Q: The target is an acylphosphatase from the Parcubacteria group: MPRAHSKVALRVVRNDESRVRFPVSPQKMPKHLNILISGAVQGVFFRAHAKKKADELGITGFVMNQRDRRVYIEAEGPAGALQQLVDWCKEGPDSAEVSSVEIKEGKVVNFSDFQIKY

The starting design is a nanobody: EVQLVESGGGLVQPGGSLRLSCAASGRTSGISAMGWFRQAPGKGRELVASIFTSIGLTYYPDSVEGRFTISRDNAKRMVYLQMNSLRAEDTAVYYCAAGKEYRINGEFDYWGQGTQVTVSS

This is the structural model for those sequences.
């Protein structure tokens, strides 16, 4: 089943001559999340594992270390893939100790791939 | 500011189900997250479900995953908690909470008064 997002057009048929139709379902639009991860999360290969997970999910964006010791991700993709990435971020790689994950929605910028940034 | 009113609590047998509801009113336009917490007597308050309302991201701790489901109806400003396969250890006061920001395992800004759930034969 290719569609995971709930905002599809609906077909309305009346029993008289008046009809409202949506001949094509709206295309699923990617979403953009800004994700900020706190804890013992730097120096534990978090960025490398995040890139691997994002690539497996078809998510584009980037991951970087913050100066305040947090890890920051911008991620674009379908809501279902983003749910899986966020679920992974709660745990991170085995050597990480994630204490919190803060999530905000951002504007779609259409990244072409997922990169590690500095 | 924001008022949250829970309903749907009560007495249920082990293995049973309950659906809690939370109605939000007041200045709700800045709310991005909602959740359910519970507190058993003599215990701390613990998160049992949360939702990022704009895209429907959810989170559950291991203790309830697979048994509890959070959902929302944004048009009605309602959040629900479907609780299935209830156990005696689920007995607690359940609180609805809302926040301006979404943090997994984070603090929430507004709280309801709570509704009692009792699982007992």

How does it sit on the target?

A: All the structures and binding outcomes here come from computation rather than measurement. Numbering is sequential along each chain, not an antibody scheme.

Two binder loops meet a patch of strands and helix. In CDR3, Y102 and I104 form backbone hydrogen bonds with target I103 and V101. Binder R103 makes a salt bridge to target E102, which also lies near the like-charged binder E101. In CDR2, F52 rests on target I103, K104 and E105, I55 on target K31 and L33, and L57 on target L33, Q83 and I103. Binder S54 and T58 hydrogen-bond to target E105 and Q83 respectively, and binder Y59 touches target K90.

Q: What does S54→A + I104→R do to the binder?

A: It is predicted to weaken binding greatly, leaving no reliable pose. Alanine removes the hydroxyl that bonds to target E105, while arginine brings a charge to a spot facing the nonpolar target V101 and I103. Either could be responsible.

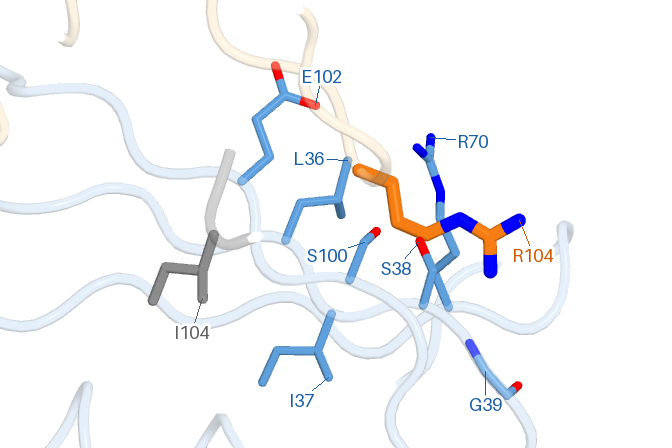
I104→R laid onto the earlier pose near target S38, R70, S100 and E102, with the old side chain gray, the new one orange and target residues blue. Here and below, any dashes link polar atoms that lie close in one sampled model; the text counts only contacts that most of the models share.

Q: What about F52→Y + I55→Q, both in CDR2?

A: This design ranks far lower than the start, and its placement is uncertain. Both mutations add polar groups to hydrophobic side chains, one lying along target I103 to E105 and the other against target K31 and L33. Burying those groups may be costly.

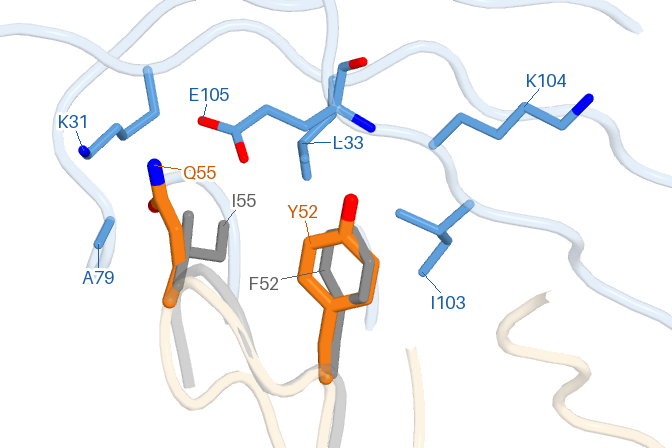
F52→Y + I55→Q laid onto the earlier pose, with target K31, L33, I103 and E105.

Q: And I104→V alone?

A: It is expected to reduce affinity. Valine keeps the backbone bond to target V101 and touches target K90, but loses contact with target I103. Being one carbon smaller, it probably covers the hydrophobic strand less fully. The start remains the best design so far.

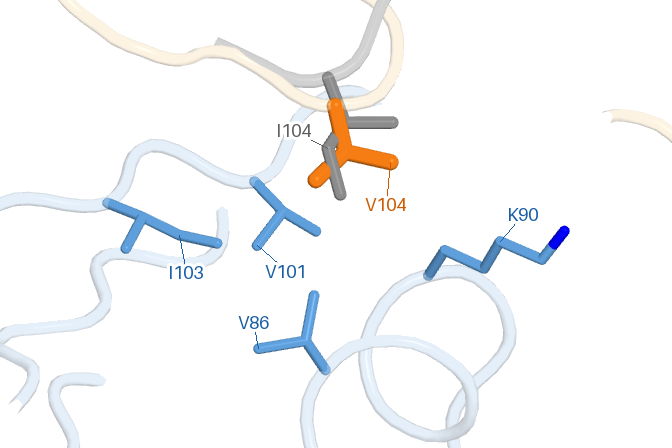
I104→V with target V86, K90, V101 and I103.

Q: How does F52→L + L57→Y fare?

A: It is predicted to bind more tightly and becomes the best design so far. Binder L52 sits against target L33 and I103, the nonpolar pair that position 57 now vacates. Binder Y57 lies along the target helix at Q83, V86 and D87, hydrogen-bonding to D87.

Elsewhere, binder S32 gains a bond to the backbone of target E105, and binder I55 reaches target A79. Binder T58 and I104 lose their backbone bonds, and binder Y59 leaves target K90. The two new side chains may suit the surface as a pair, but this design cannot separate their effects.

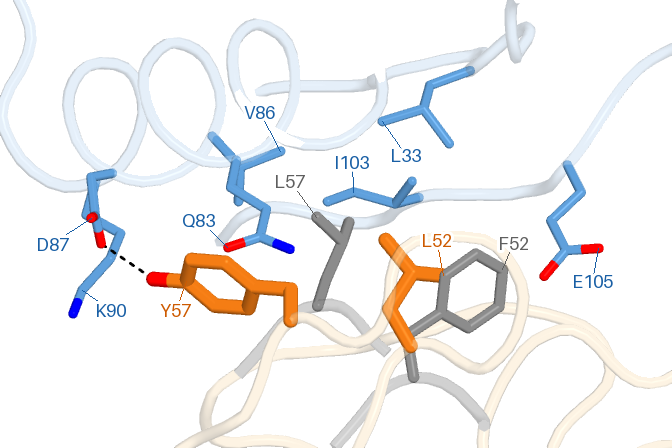
F52→L + L57→Y with target L33, Q83, V86, D87 and I103.

Q: What happens on adding T53→I + G56→T?

A: The design ranks higher, so both carry forward. Binder position 53 gives up a hydrogen bond to target E105 and has no lasting contact, while position 56 goes from grazing target Q83 to making a backbone hydrogen bond with it. Binder I104 regains its bond to target V101, and binder S32 loses its bond to target E105. With such mixed changes, the source of the gain is unclear.

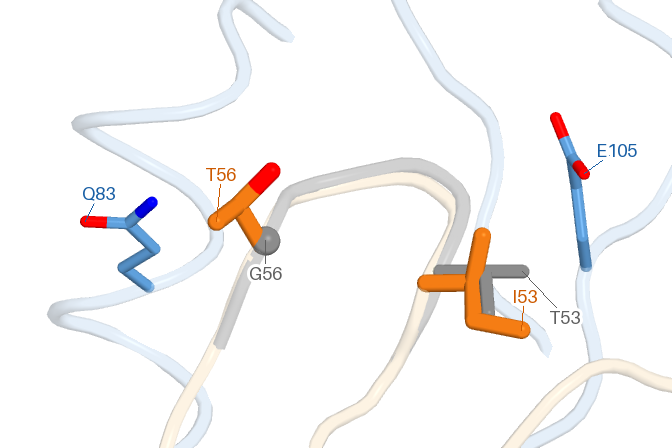
T53→I + G56→T with target Q83 and E105.

Q: What does the charge reversal K100→D in CDR3 do?

A: It is predicted to be very harmful, and no dependable pose emerges. Binder K100 only brushes target K104, and an acid might seem a better neighbour for that lysine. The contacts do not explain this result.

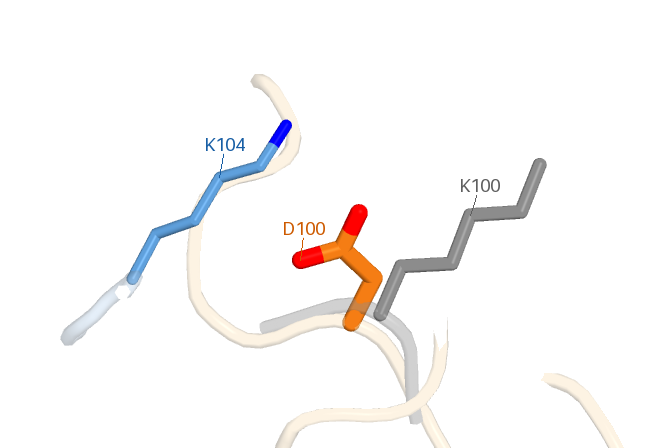
K100→D laid onto the earlier pose beside target K104.

Q: And Y102→W, in the same loop?

A: This mutation is expected to enhance affinity, and it joins the best design so far. Tryptophan keeps tyrosine's backbone bond and packing with target I103 and extends to target V101. The larger ring probably covers more of this hydrophobic strand. Binder S32 also recovers its bond to target E105, and binder I104 touches target S100, though binder E101 leaves target K104.

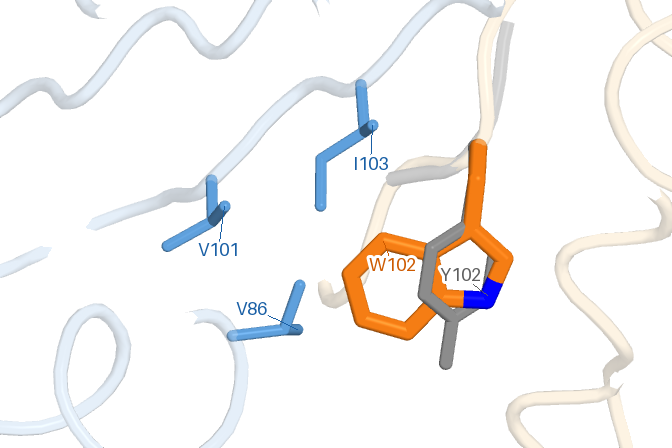
Y102→W with target V86, V101 and I103.

Q: What if Y57→L restores the original leucine?

A: Predicted binding is much weaker. In the best design so far, binder Y57 hydrogen-bonds to both target D87 and K90. Leucine cannot, and settles on target L33, A79 and Q83. The pose shifts, bringing back some starting contacts but taking binder L52 off target L33 and I103. This isolates the tyrosine as important in the present setting.

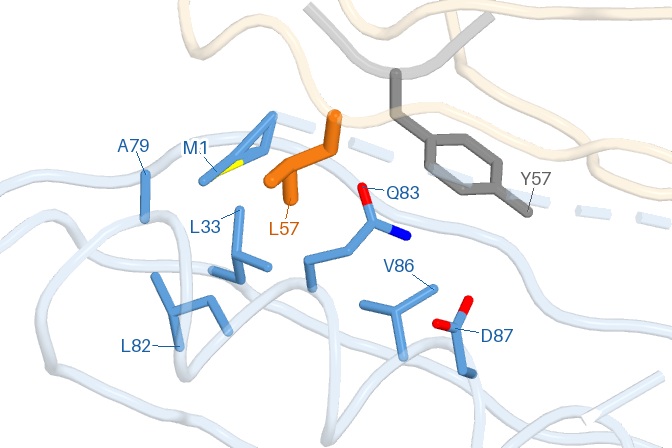
Y57→L with target L33, A79, Q83, V86 and D87.

Q: How about E101→N + W102→G?

A: That pair ranks far lower, with no trustworthy pose. Asparagine removes a negative charge near target E102, which looks favorable, but glycine strips away the ring covering target V101 and I103 and makes the loop more flexible. That loss may dominate, although neither mutation is seen alone.

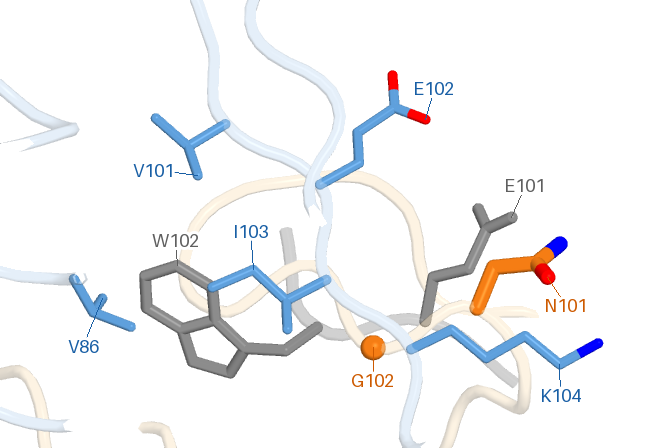
E101→N + W102→G laid onto the earlier pose, with target V101, E102 and I103.

Q: What comes of L52→Y?

A: It is predicted to weaken binding sharply, and the pose is unresolved. Leucine fits against target L33 and I103, where tyrosine may be too long or too polar. A ring alone is unlikely to be the whole problem, since the starting design accommodates phenylalanine here.

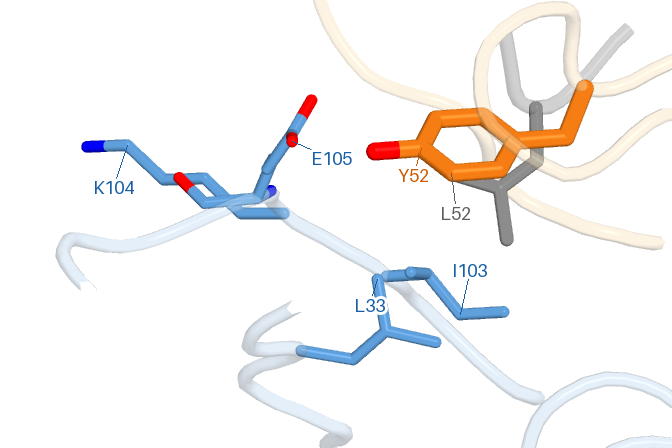
L52→Y with target L33, I103, K104 and E105.

Q: And L52→K + S54→E?

A: Expected affinity falls steeply, again without a reliable pose. Lysine would place a charge against the nonpolar target L33 and I103. Glutamate replaces a small serine touching target E105 and could repel that acid. Either mismatch might be enough.

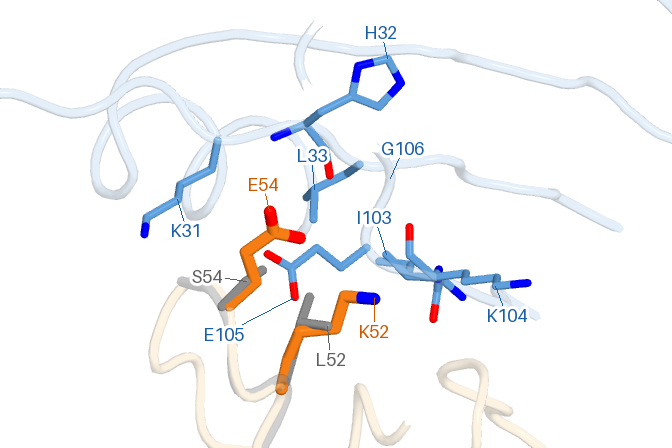
L52→K + S54→E laid onto the earlier pose, with target K31, L33, I103 and E105.

Q: What is the effect of Y57→F?

A: The design is predicted to bind far more weakly and cannot be placed with confidence. Phenylalanine keeps the ring and lacks only the hydroxyl, which suggests that tyrosine's hydrogen bonds to target D87 and K90 help anchor CDR2 on the helix.

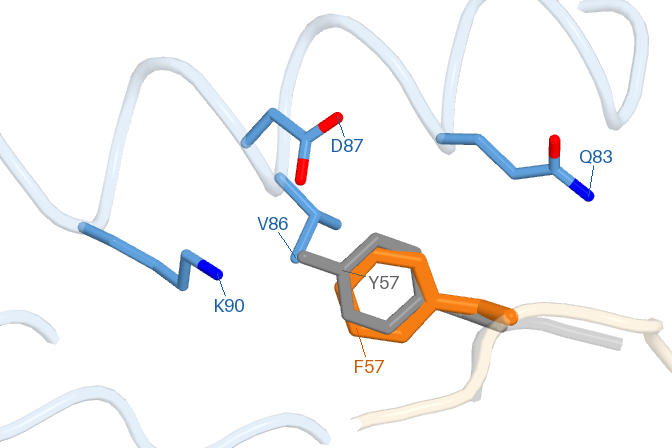
Y57→F laid onto the earlier pose, with target Q83, V86, D87 and K90.

Q: What about S32→W in CDR1?

A: It ranks far lower, with no settled pose. Binder S32 lies against target K104 and bonds to the backbone of target E105. Tryptophan lacks the hydroxyl and is probably too bulky for such a close approach.

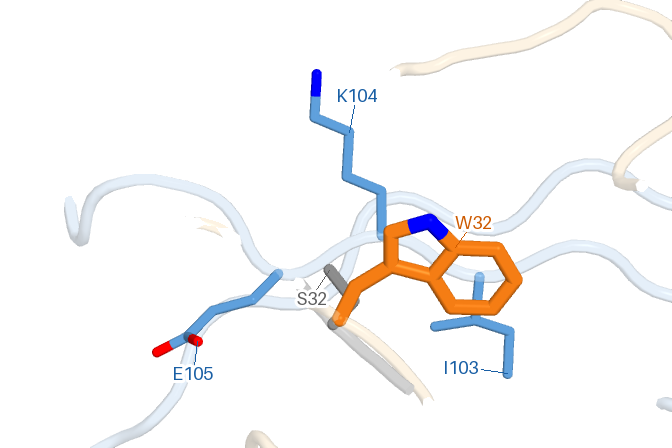
S32→W laid onto the earlier pose, with target I103, K104 and E105.

Q: And S32→G + R103→Q?

A: Together they are predicted to be harmful, though less severely. Glycine loses serine's contacts with target K104 and E105. Glutamine still touches target E102, as arginine does, but offers no positive charge to complement it. Either loss could matter, and new contacts from binder Y59 and E101 apparently do not compensate.

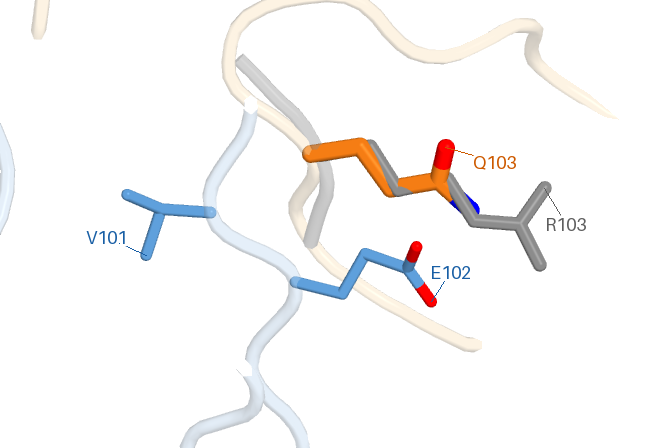
R103→Q with target V101 and E102.

Q: What does I55→L in CDR2 do?

A: It is expected to reduce affinity greatly. Leucine retains isoleucine's contacts with target K31, A79, L82 and Q83, including the backbone bond to Q83. However, neither it nor binder L52 now touches target L33. The two isomers differ only in branching, so exact fit around that target leucine seems to matter.

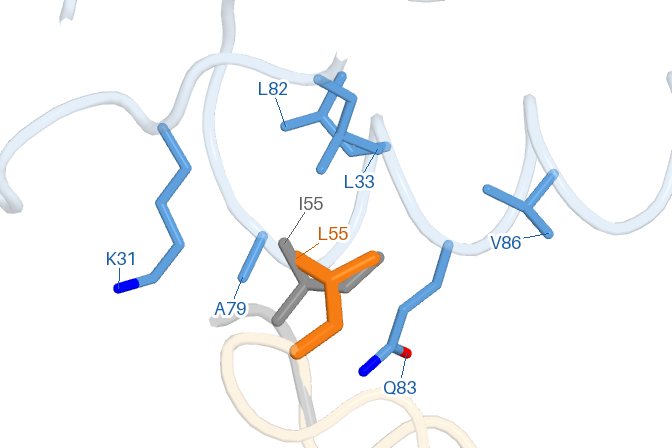
I55→L with target K31, L33, A79, L82 and Q83.

Q: How does I55→P + T56→G compare with the best design so far?

A: It ranks far lower, and its pose is uncertain. Proline is unlikely to match isoleucine's reach across target L33 and the helix, and it constrains the backbone where the loop bonds to target Q83. Binder T56 by now only skims that glutamine, but glycine could loosen the turn.

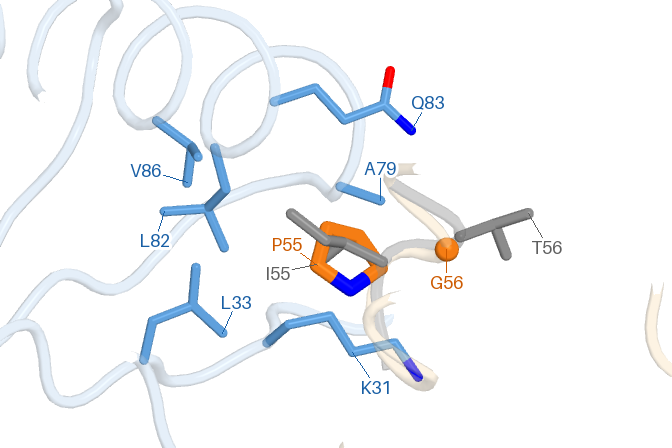
I55→P + T56→G laid onto the earlier pose, with target L33, A79, L82 and Q83.

Q: What about Y57→W?

A: Much weaker binding is predicted, with no clear placement. Tryptophan offers a broad ring, but probably cannot reproduce the bonds from tyrosine's hydroxyl to target D87 and K90. That reading also fits leucine and phenylalanine at this position.

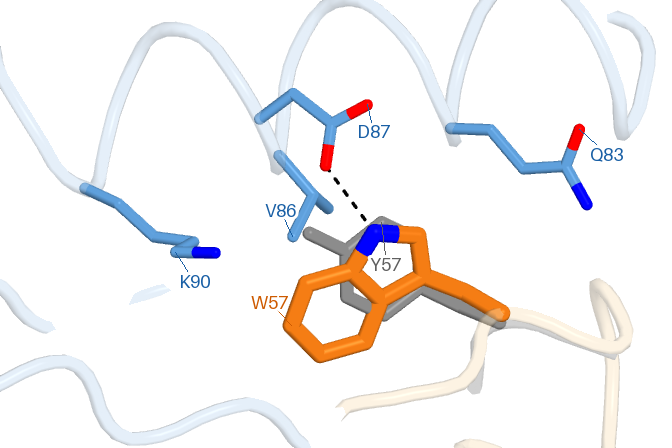
Y57→W with target Q83, V86, D87 and K90.

Q: And A33→E + Y57→L?

A: The pair is predicted to be very harmful and yields no dependable pose. Binder A33, in CDR1, has no regular contact with the target, while losing Y57 removes the bonds to target D87 and K90. Since Y57→L alone ranks far lower, this says little about the glutamate.

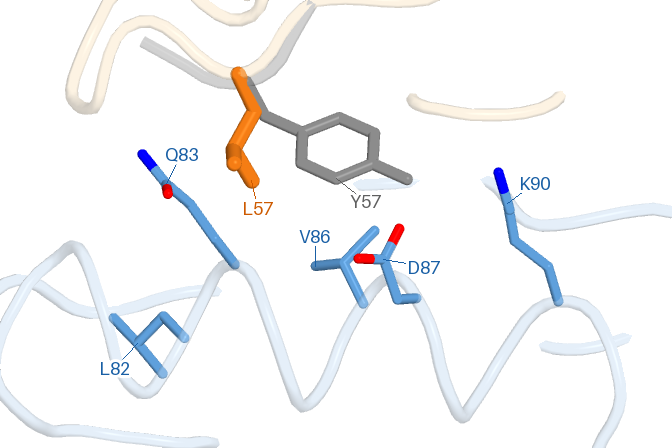
Y57→L laid onto the earlier pose, with target Q83, V86, D87 and K90.

Q: What happens with S32→A + Y57→L?

A: This design is predicted to bind much more weakly. Alanine loses serine's hold on target K104 and E105, and leucine trades tyrosine's hydrogen bonds for contact with target L33, A79 and Q83. The pose shifts and binder L52 leaves target L33 and I103, as with Y57→L alone, so the leucine could account for much of the drop.

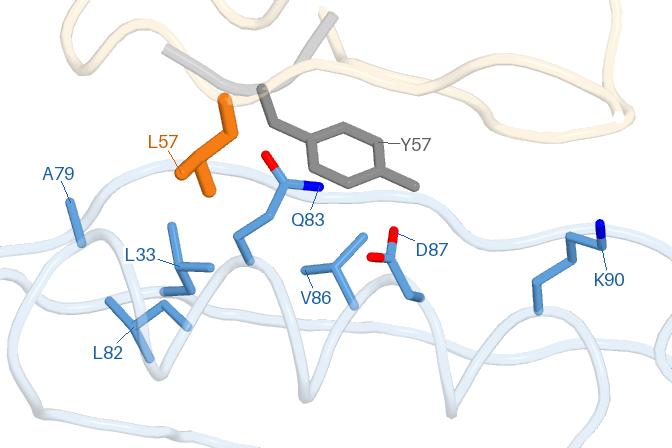
Y57→L with target L33, A79, Q83, D87 and K90.

Q: Which design is best overall?

A: The one carrying F52→L + T53→I + G56→T + L57→Y + Y102→W, which ranks far higher than the start and has a confidently predicted interface. Its sequence is: EVQLVESGGGLVQPGGSLRLSCAASGRTSGISAMGWFRQAPGKGRELVASILISITYTYYPDSVEGRFTISRDNAKRMVYLQMNSLRAEDTAVYYCAAGKEWRINGEFDYWGQGTQVTVSS

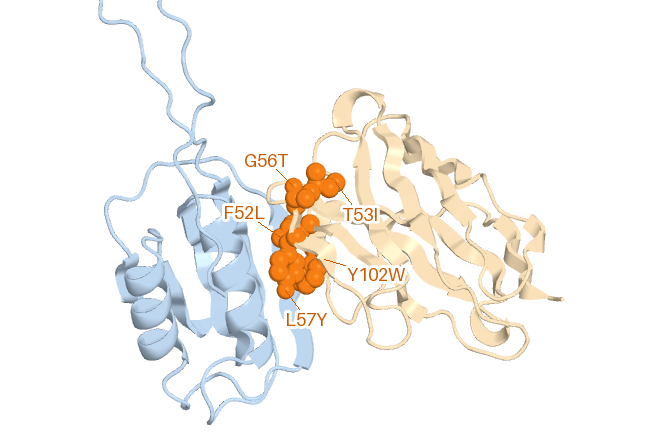
The whole final complex, with the target pale blue, the binder pale orange and side chains that differ from the start as orange spheres.

Q: What does this target want from a binder?

A: In CDR2, the predictions favor tyrosine at 57, with its ring on the helix and its hydroxyl at target D87 and K90. They also favor closely fitting aliphatic side chains around target L33: leucine at binder position 52 and isoleucine at 55.

In CDR3, they favor backbone pairing with target V101 and I103, covered by tryptophan at binder position 102 and isoleucine at 104. Binder K100 is preferred over aspartate, for unclear reasons. In CDR1, a small serine at 32 suits the backbone of target E105. Support for binder I53, S54, T56 and R103 is less direct, because they change only in pairs.

The predictions argue against charged or polar groups on the hydrophobic patches, bulk at binder position 32 and smaller side chains at 102 or 104. They also disfavor the seemingly conservative I55→L and Y57→F, where moving a branch or removing a hydroxyl costs a great deal of predicted affinity.